# A nanobody against a bacterial carboxymuconolactone decarboxylase-like protein

A phenylalanine on a helix near the target's C-terminus lies at the centre of this site, among mostly polar and charged neighbours. The target is a bacterial protein with a carboxymuconolactone decarboxylase-like domain, and the binder is a nanobody.

Target: MLHNQQLLEEGLKKLKEIDGSQADKVMDALSDIAPDLGKYIISFAFGEIYNRPRLDLQQRELITLAALASQGGCEKQLHVHIHASLNVGLSRKQIVETFIQCIPYLGFPKVLNAVFVAKEVFSERDGTENFEKNDRTFK

Starting binder: QLQLVESGGGLVQAGGSMRLSCAASGTISKYLLGWHRQAPGKQRELVAKIYSVFWESDDSVKGRFTISRDNTKNTVYLQMNSLKVEDTAVYYCAAVNTDDPNKIYWGQGTQVTVSS

Structure prediction before any mutation:
Amino acid sequence: MLHNQQLLEEGLKKLKEIDGSQADKVMDALSDIAPDLGKYIISFAFGEIYNRPRLDLQQRELITLAALASQGGCEKQLHVHIHASLNVGLSRKQIVETFIQCIPYLGFPKVLNAVFVAKEVFSERDGTENFEKNDRTFK
Amino acid sequence: QLQLVESGGGLVQAGGSMRLSCAASGTISKYLLGWHRQAPGKQRELVAKIYSVFWESDDSVKGRFTISRDNTKNTVYLQMNSLKVEDTAVYYCAAVNTDDPNKIYWGQGTQVTVSS
Repeated sequence: MLHNQQLLEEGLKKLKEIDGSQADKVMDALSDIAPDLGKYIISFAFGEIYNRPRLDLQQRELITLAALASQGGCEKQLHVHIHASLNVGLSRKQIVETFIQCIPYLGFPKVLNAVFVAKEVFSERDGTENFEKNDRTFK
Repeated sequence: QLQLVESGGGLVQAGGSMRLSCAASGTISKYLLGWHRQAPGKQRELVAKIYSVFWESDDSVKGRFTISRDNTKNTVYLQMNSLKVEDTAVYYCAAVNTDDPNKIYWGQGTQVTVSS
């Protein structure tokens, strides 16, 4: 009981570091049908795996992006982790290059799907920046 | 050109709830949509944003406000719960077409007043 709660708390802390409030949204979205699934994701993926030594957060996100692209059908998870990649300091070009590196192993269709998700994320960020700039200049 | 019209504002007691609606004159499926607010004497601030199924709220309203959209009705919603007096502001709906992110469309605003 106490050990599982500590992993959940560490997982939420790690998710805040990577992607702000996304952990809370995963928990909220699953709370009525599968609350334990949200806790398992946060506790294990982010509380345990993402806190392991030897790899930094940028390295972990690159591996995660490649794994999700390879599986296919993971566009929602790719969207989350492309945002996380930007938050931990990877550039847009580094993210695209990661998917390009996968072409010899995944083929063009899976890589194109991943790159189009990246395009969506980049466009969303550009729009958000414009919202914020306009607000700062509005009186 | 996209037109945005807010509705649902008014007077509400602290601790209460209110839902704002923003009707768009056209398809919003490719838009980043936002709710912004401006309290008297304050700078306008982004309160919540949504793109596709992905959404965020500002830390000041996290856990209390939820943005959502209905693409079939071309409508954006802001559900505001556990309202506080400091949430008193004019609330604006905004939209950016991600194909032209330098152009922002704004609604006229709707007043939300939270009384203690």

That phenylalanine, Phe131, initially meets binder Leu32, His36, Leu46, Ala94, Val96 and Ile104, while CDR2 reaches toward target Lys25, Lys76 and His79. Numbering is sequential along each chain and follows no antibody scheme. Every structure and every shift in binding here is computed, with no measurement to confirm it.

## W55S/I104V

Binder Trp55 in CDR2 lies against target Lys25 and hydrogen-bonds to it through the backbone; Ile104 in CDR3 contacts target Asn130, Phe131 and Asn134. W55S/I104V likely makes a tighter binder than the start and becomes the running best. Val104 keeps the same partners, while Ser55 only grazes Lys25. Valine may fit the helix better, but this design cannot separate the edits.

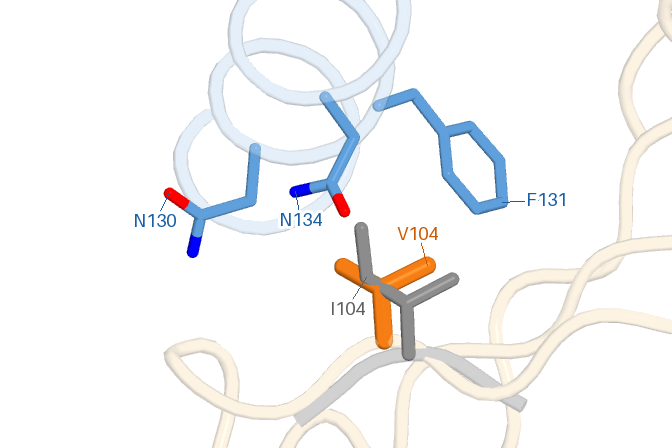
I104V beside target Asn130, Phe131 and Asn134, with the old side chain gray, the new one orange and target residues blue. The close-ups each come from a single predicted structure, whose polar contacts are dashed; the discussion ignores those that don't recur across predictions.

## Y51D/F54W

In CDR2, Tyr51 rests on target Glu120 and Glu124, and Phe54 on target Lys76 and His79. Under Y51D/F54W, predicted affinity falls sharply. No reliable bound arrangement emerges. Repulsion between aspartate and the glutamates is plausible, though tryptophan's bulk may contribute.

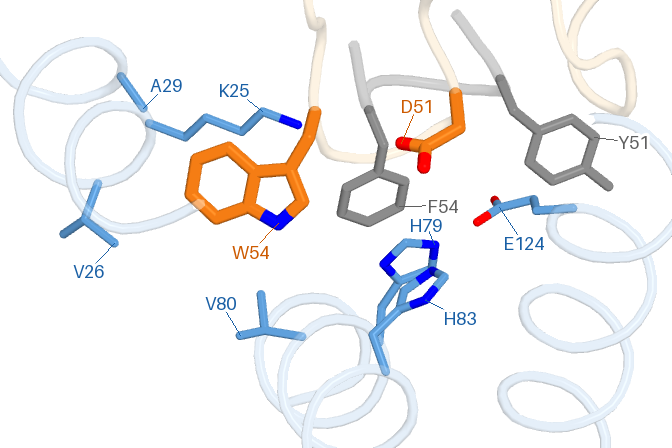
Y51D/F54W with target residues including His79, Val80 and Glu124.

## V104I

Binder Val104, against target Asn130, Phe131 and Asn134, reverts to isoleucine. For this variant, binding probably deteriorates greatly, and the binder's placement becomes uncertain. The smaller side chain seems preferred, at least alongside Ser55, since the start does accommodate isoleucine.

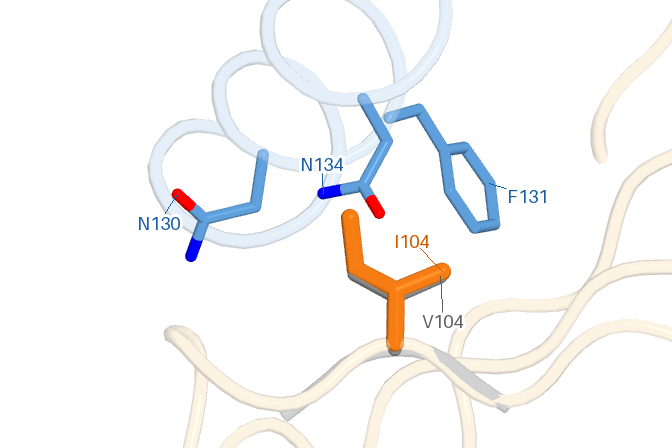
V104I laid onto the earlier pose, beside target Asn130, Phe131 and Asn134.

## F54T

Threonine replaces binder Phe54, whose ring contacts target Lys76 and His79. The design likely binds neither tighter nor looser, and the running best stands. Thr54 hardly reaches His79, but binder Tyr51 now meets target His79 and His83, and binder Ser52 hydrogen-bonds to target Glu120. These gains may offset contacts lost here and elsewhere.

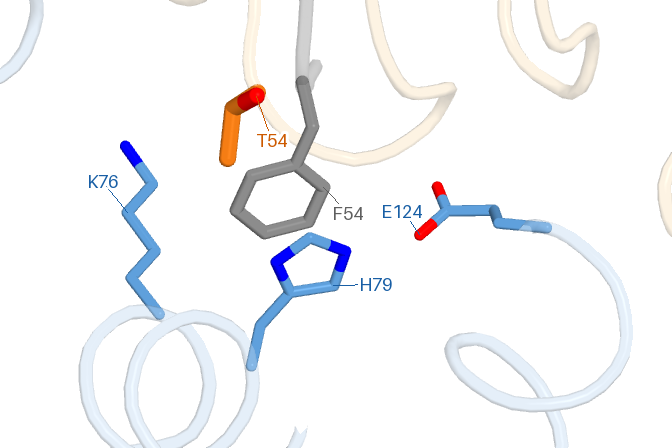
F54T near target Lys76, His79 and Glu124.

## V96M

Val96 in CDR3 sits against target Gly127 and Phe131. Under V96M, modelled affinity drops steeply, leaving no dependable complex. Glycine allows a close approach to the helix, which may leave little room for a long methionine.

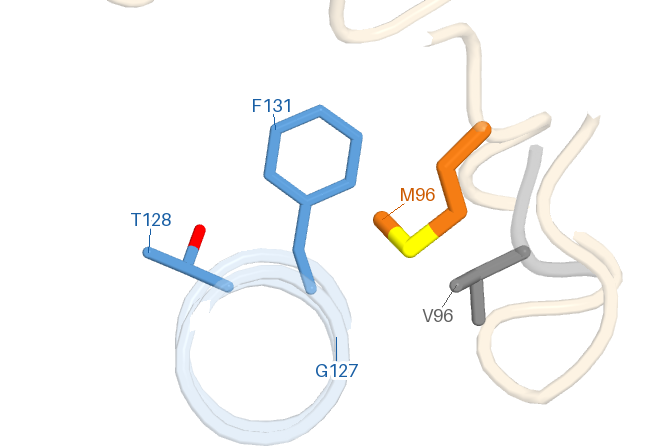
V96M facing target Gly127, Thr128 and Phe131.

## L33M/V96L

Leu33 in CDR1 only brushes target Phe131, while binder Val96 lies against that ring and target Gly127. For L33M/V96L, binding probably weakens greatly. The complex is poorly defined. Leucine branches farther from the backbone than valine and may fit badly, although Met33 could share the blame.

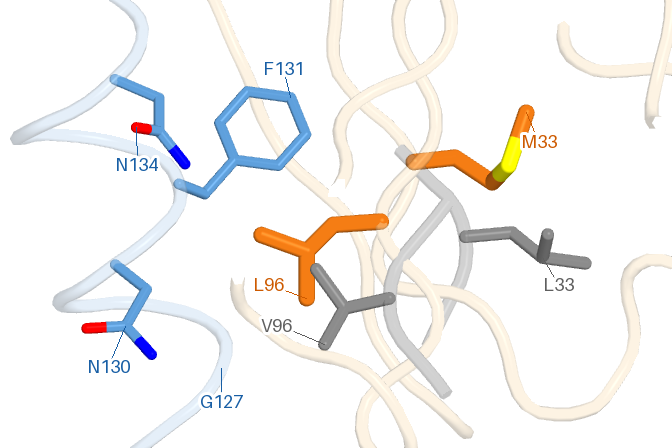
L33M/V96L with target Gly127, Asn130, Phe131 and Asn134.

## S55W/V96N

Binder Ser55 skims target Lys25, and binder Val96 covers target Gly127 and Phe131. S55W/V96N likely makes a much looser binder, with no trustworthy placement. Because the start accommodates Trp55, a polar amide against Phe131 is the likelier cause.

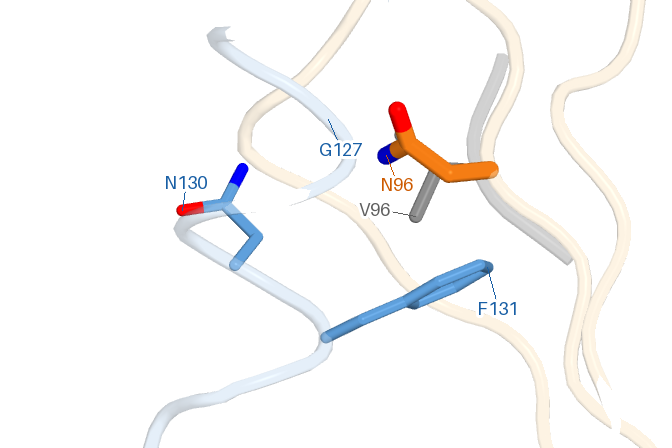
V96N beside target Gly127, Asn130 and Phe131.

## N102D

Asn102 in CDR3 makes only glancing contact with target Asn130. Under N102D, computed affinity moves far downward, and the binding geometry is unresolved. Added negative charge may be unwelcome near this acidic helix, but the slight contact does not explain so large a loss.

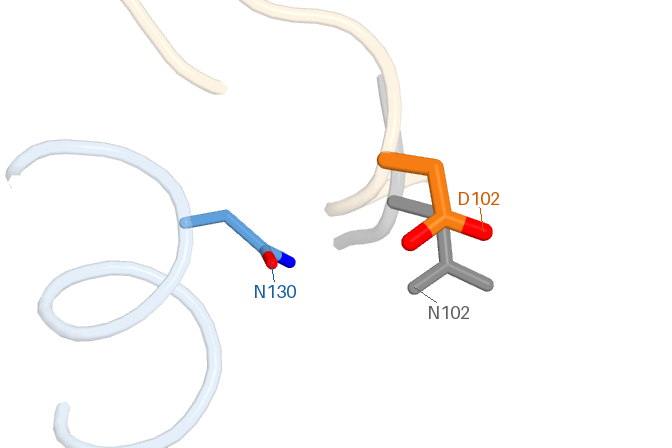
N102D next to target Asn130.

## Y51P/N102Y

Binder Tyr51 leans on target Glu120 and Glu124, while binder Asn102 scarcely meets target Asn130. For Y51P/N102Y, binding probably deteriorates severely. No credible complex results. Proline removes the ring and may distort CDR2, though its effect cannot be separated from that of Tyr102.

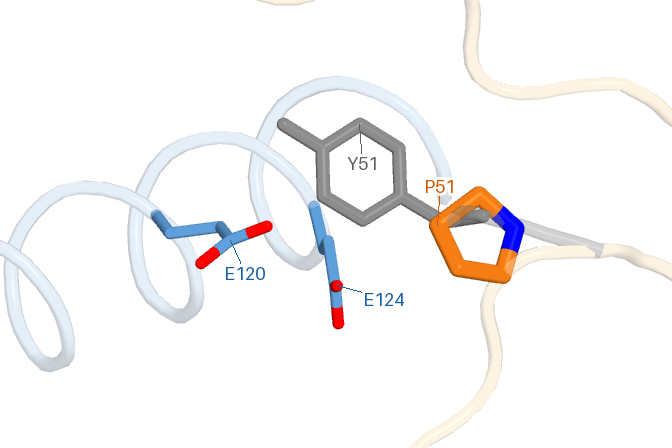
Y51P laid onto the earlier pose, near target Glu120 and Glu124.

## L32P

Leu32 in CDR1 spans target Gly127, Thr128 and Phe131. L32P likely makes the binder far looser than the running best, and its position is unsettled. Proline presumably sacrifices hydrophobic reach while constraining the backbone.

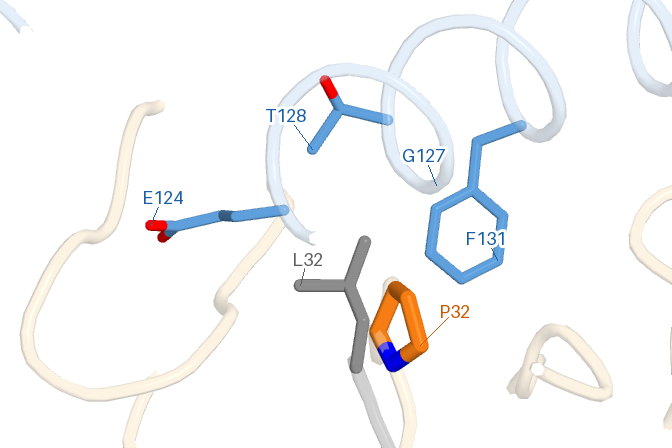
L32P with target Glu124, Gly127, Thr128 and Phe131.

## S57G

Ser57 in CDR2 has no lasting contact with the target. Under S57G, expected affinity falls steeply, without a reliable bound structure. Contacts do not explain this; glycine may make the loop too flexible.

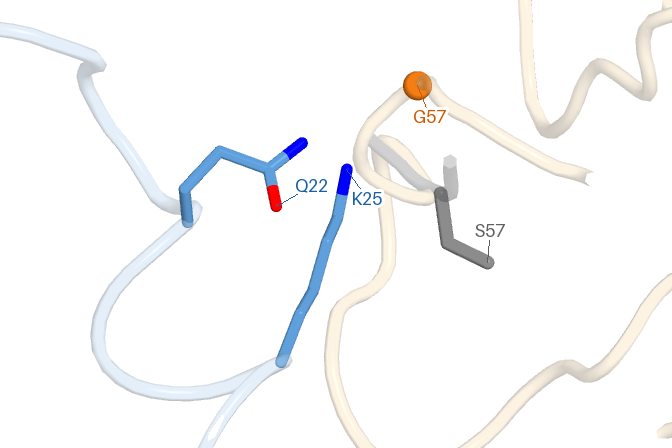
S57G laid onto the earlier pose, with target Gln22 and Lys25.

## V53E

Val53 in CDR2 just reaches target Lys76. For the V53E variant, binding probably improves, and it becomes the running best. Glu53 lies along Lys76 and forms a salt bridge with it. Greater length and complementary charge plausibly turn a marginal contact into a useful one.

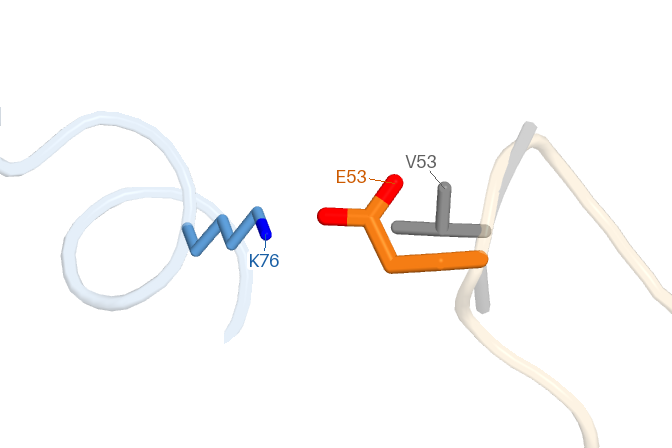
V53E beside target Lys76.

## S55W/V96I/P101V

In the running best, binder Ser55 makes a backbone hydrogen bond to target Lys25, and binder Val96 touches target Phe131. Pro101 in CDR3 contacts target Asp126, with a backbone hydrogen bond to target Asn130. S55W/V96I/P101V likely makes a tighter binder and is carried forward.

Both hydrogen bonds persist. Trp55 adds packing against Lys25, Ile96 reaches target Gly127, and Val101 extends to target Ser123 and Gly127. Broader coverage apparently outweighs losses elsewhere, including a salt bridge from binder Lys62 to target Asp24, but no single edit can claim the gain.

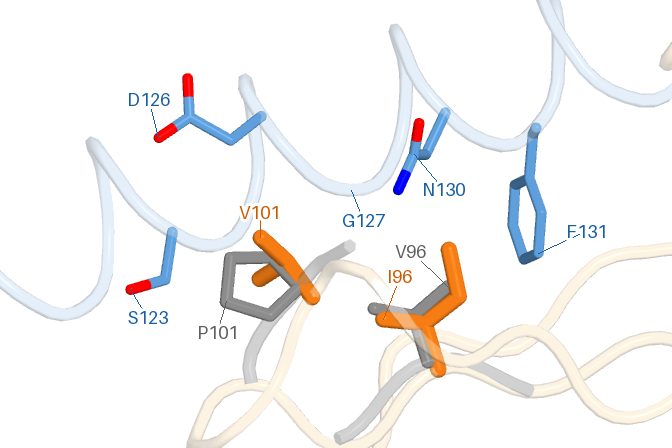
V96I/P101V against target Ser123, Asp126, Gly127, Asn130 and Phe131.

## G34S

Gly34 in CDR1 lies at the fringe of target Phe131. Under G34S, predicted affinity hardly moves, and the edit is not kept. Ser34 meets the ring while binder Leu46 loses it, suggesting an even exchange.

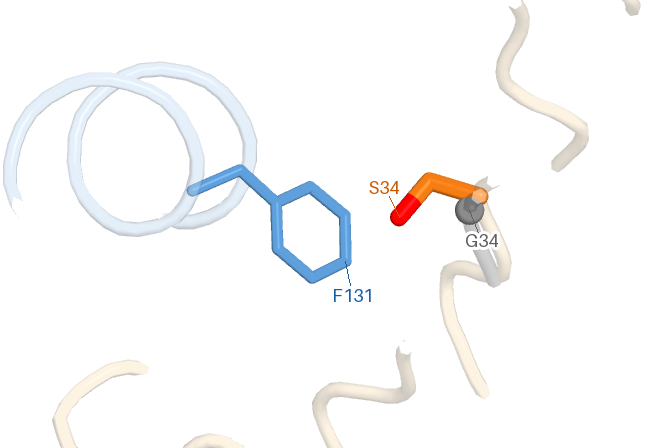
G34S beside target Phe131.

## E53F/E56S/T98I

Binder Glu53 pairs with target Lys76, binder Glu56 grazes target Gln22 and Lys25, and Thr98 in CDR3 contacts target Ser123. For E53F/E56S/T98I, binding probably persists about unchanged, so the running best stays. Phe53 and Ile98 retain their partners but lose the salt bridge and a backbone hydrogen bond, respectively; Ser56 remains peripheral. Nonpolar packing may compensate.

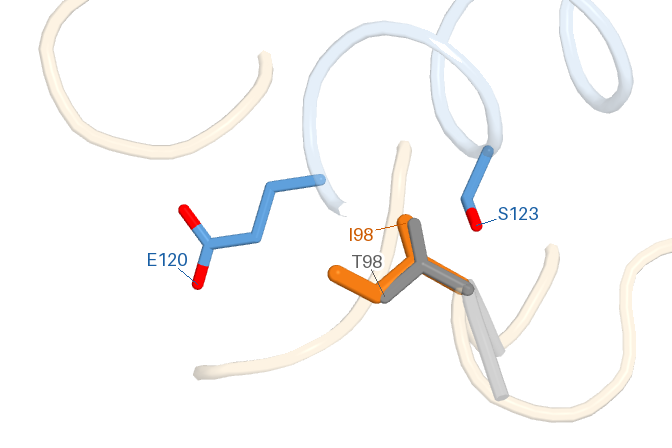
T98I near target Glu120 and Ser123.

## E53Y/F54G/A95D

Binder Glu53 and Phe54 together cover target Lys76, His79 and Val80, while Ala95 in CDR3 brushes target Phe131. E53Y/F54G/A95D likely makes a far looser binder, with no convincing placement. Lost CDR2 contacts, a more flexible loop or charge near the hydrophobic centre could each be responsible.

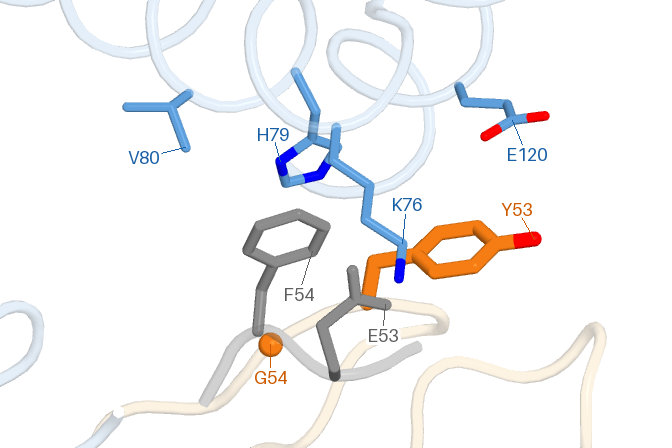
E53Y/F54G laid onto the earlier pose, with target Lys76, His79, Val80 and Glu120.

## F54Y/W55S/V101P

Binder Phe54 contacts target Lys76, His79 and Val80; binder Trp55 rests on target Lys25; and binder Val101 spans target Ser123, Asp126 and Gly127. Under F54Y/W55S/V101P, modelled affinity drops markedly. Tyr54 retains only His79, Ser55 and Pro101 keep only their backbone hydrogen bonds, and binder Glu53 loses its salt bridge. Thinner contact across both loops probably accounts for the decline.

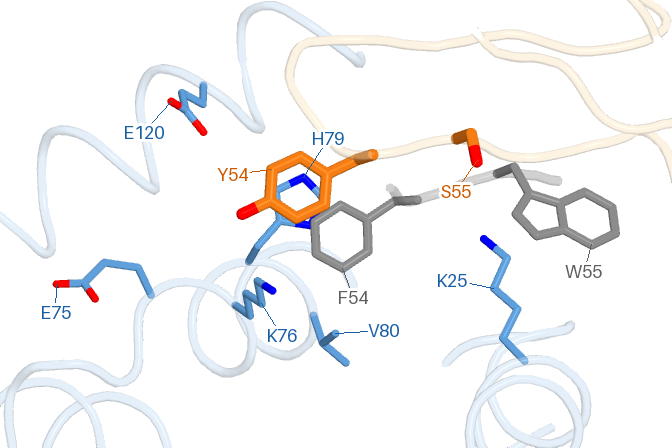
F54Y/W55S with target residues including Lys25, Lys76, His79 and Val80.

## L32D/E56I

Binder Leu32 sits on target Gly127 and Phe131, while binder Glu56 skims target Gln22 and Lys25. For L32D/E56I, binding probably deteriorates greatly, and the complex is uncertain. Burying a carboxylate beside Phe131 is the more plausible cause, though the edits are not isolated.

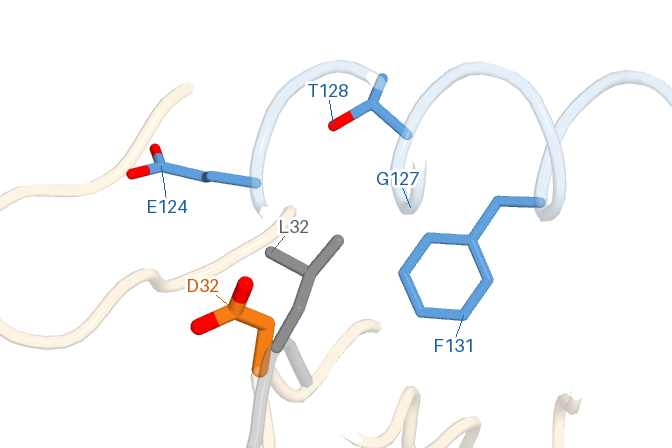
L32D laid onto the earlier pose, beside target Glu124, Gly127, Thr128 and Phe131.

## The overall best design

The best design carries V53E/V96I/P101V/I104V, with Trp55 restored, and is predicted to bind far better than the start through a confidently modelled interface.

Final binder: QLQLVESGGGLVQAGGSMRLSCAASGTISKYLLGWHRQAPGKQRELVAKIYSEFWESDDSVKGRFTISRDNTKNTVYLQMNSLKVEDTAVYYCAAINTDDVNKVYWGQGTQVTVSS

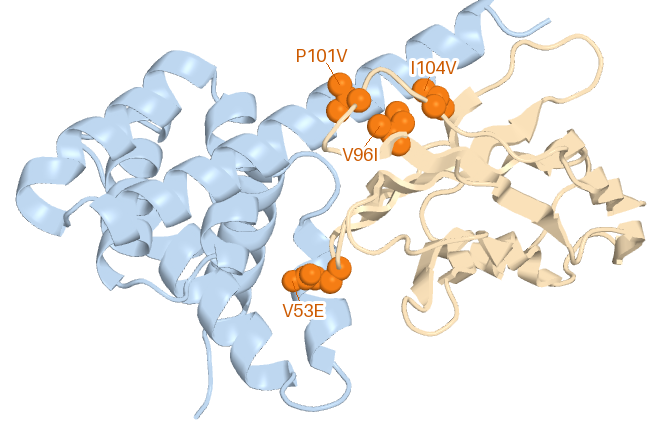
The final complex, with the target pale blue, the binder pale orange and side chains that differ from the start as orange spheres.

## What this target wants

The predictions favor a close hydrophobic fit around target Phe131 and Gly127: leucine at binder position 32, a β-branched valine or isoleucine at 96, and valine at 104. Binder Val101, favored as part of a combination, extends this surface along the helix. Framework His36, Arg44 and Leu46 supply polar contacts to target Asp135, though no edit tests them.

In CDR2, the predictions favor Glu53 opposite target Lys76, with Tyr51 at target Glu120 and Glu124 and Trp55 against target Lys25. Binder position 54 accepts phenylalanine or threonine, and 53 tolerates phenylalanine in one combination.

They disfavor proline at binder position 32, methionine at 96, glycine at 57 and aspartate at 102; the last two show that residues with little or no contact can still matter. Less certainly, because other edits accompany them, they also argue against aspartate at 32, 51 or 95, proline at 51, and leucine or asparagine at 96.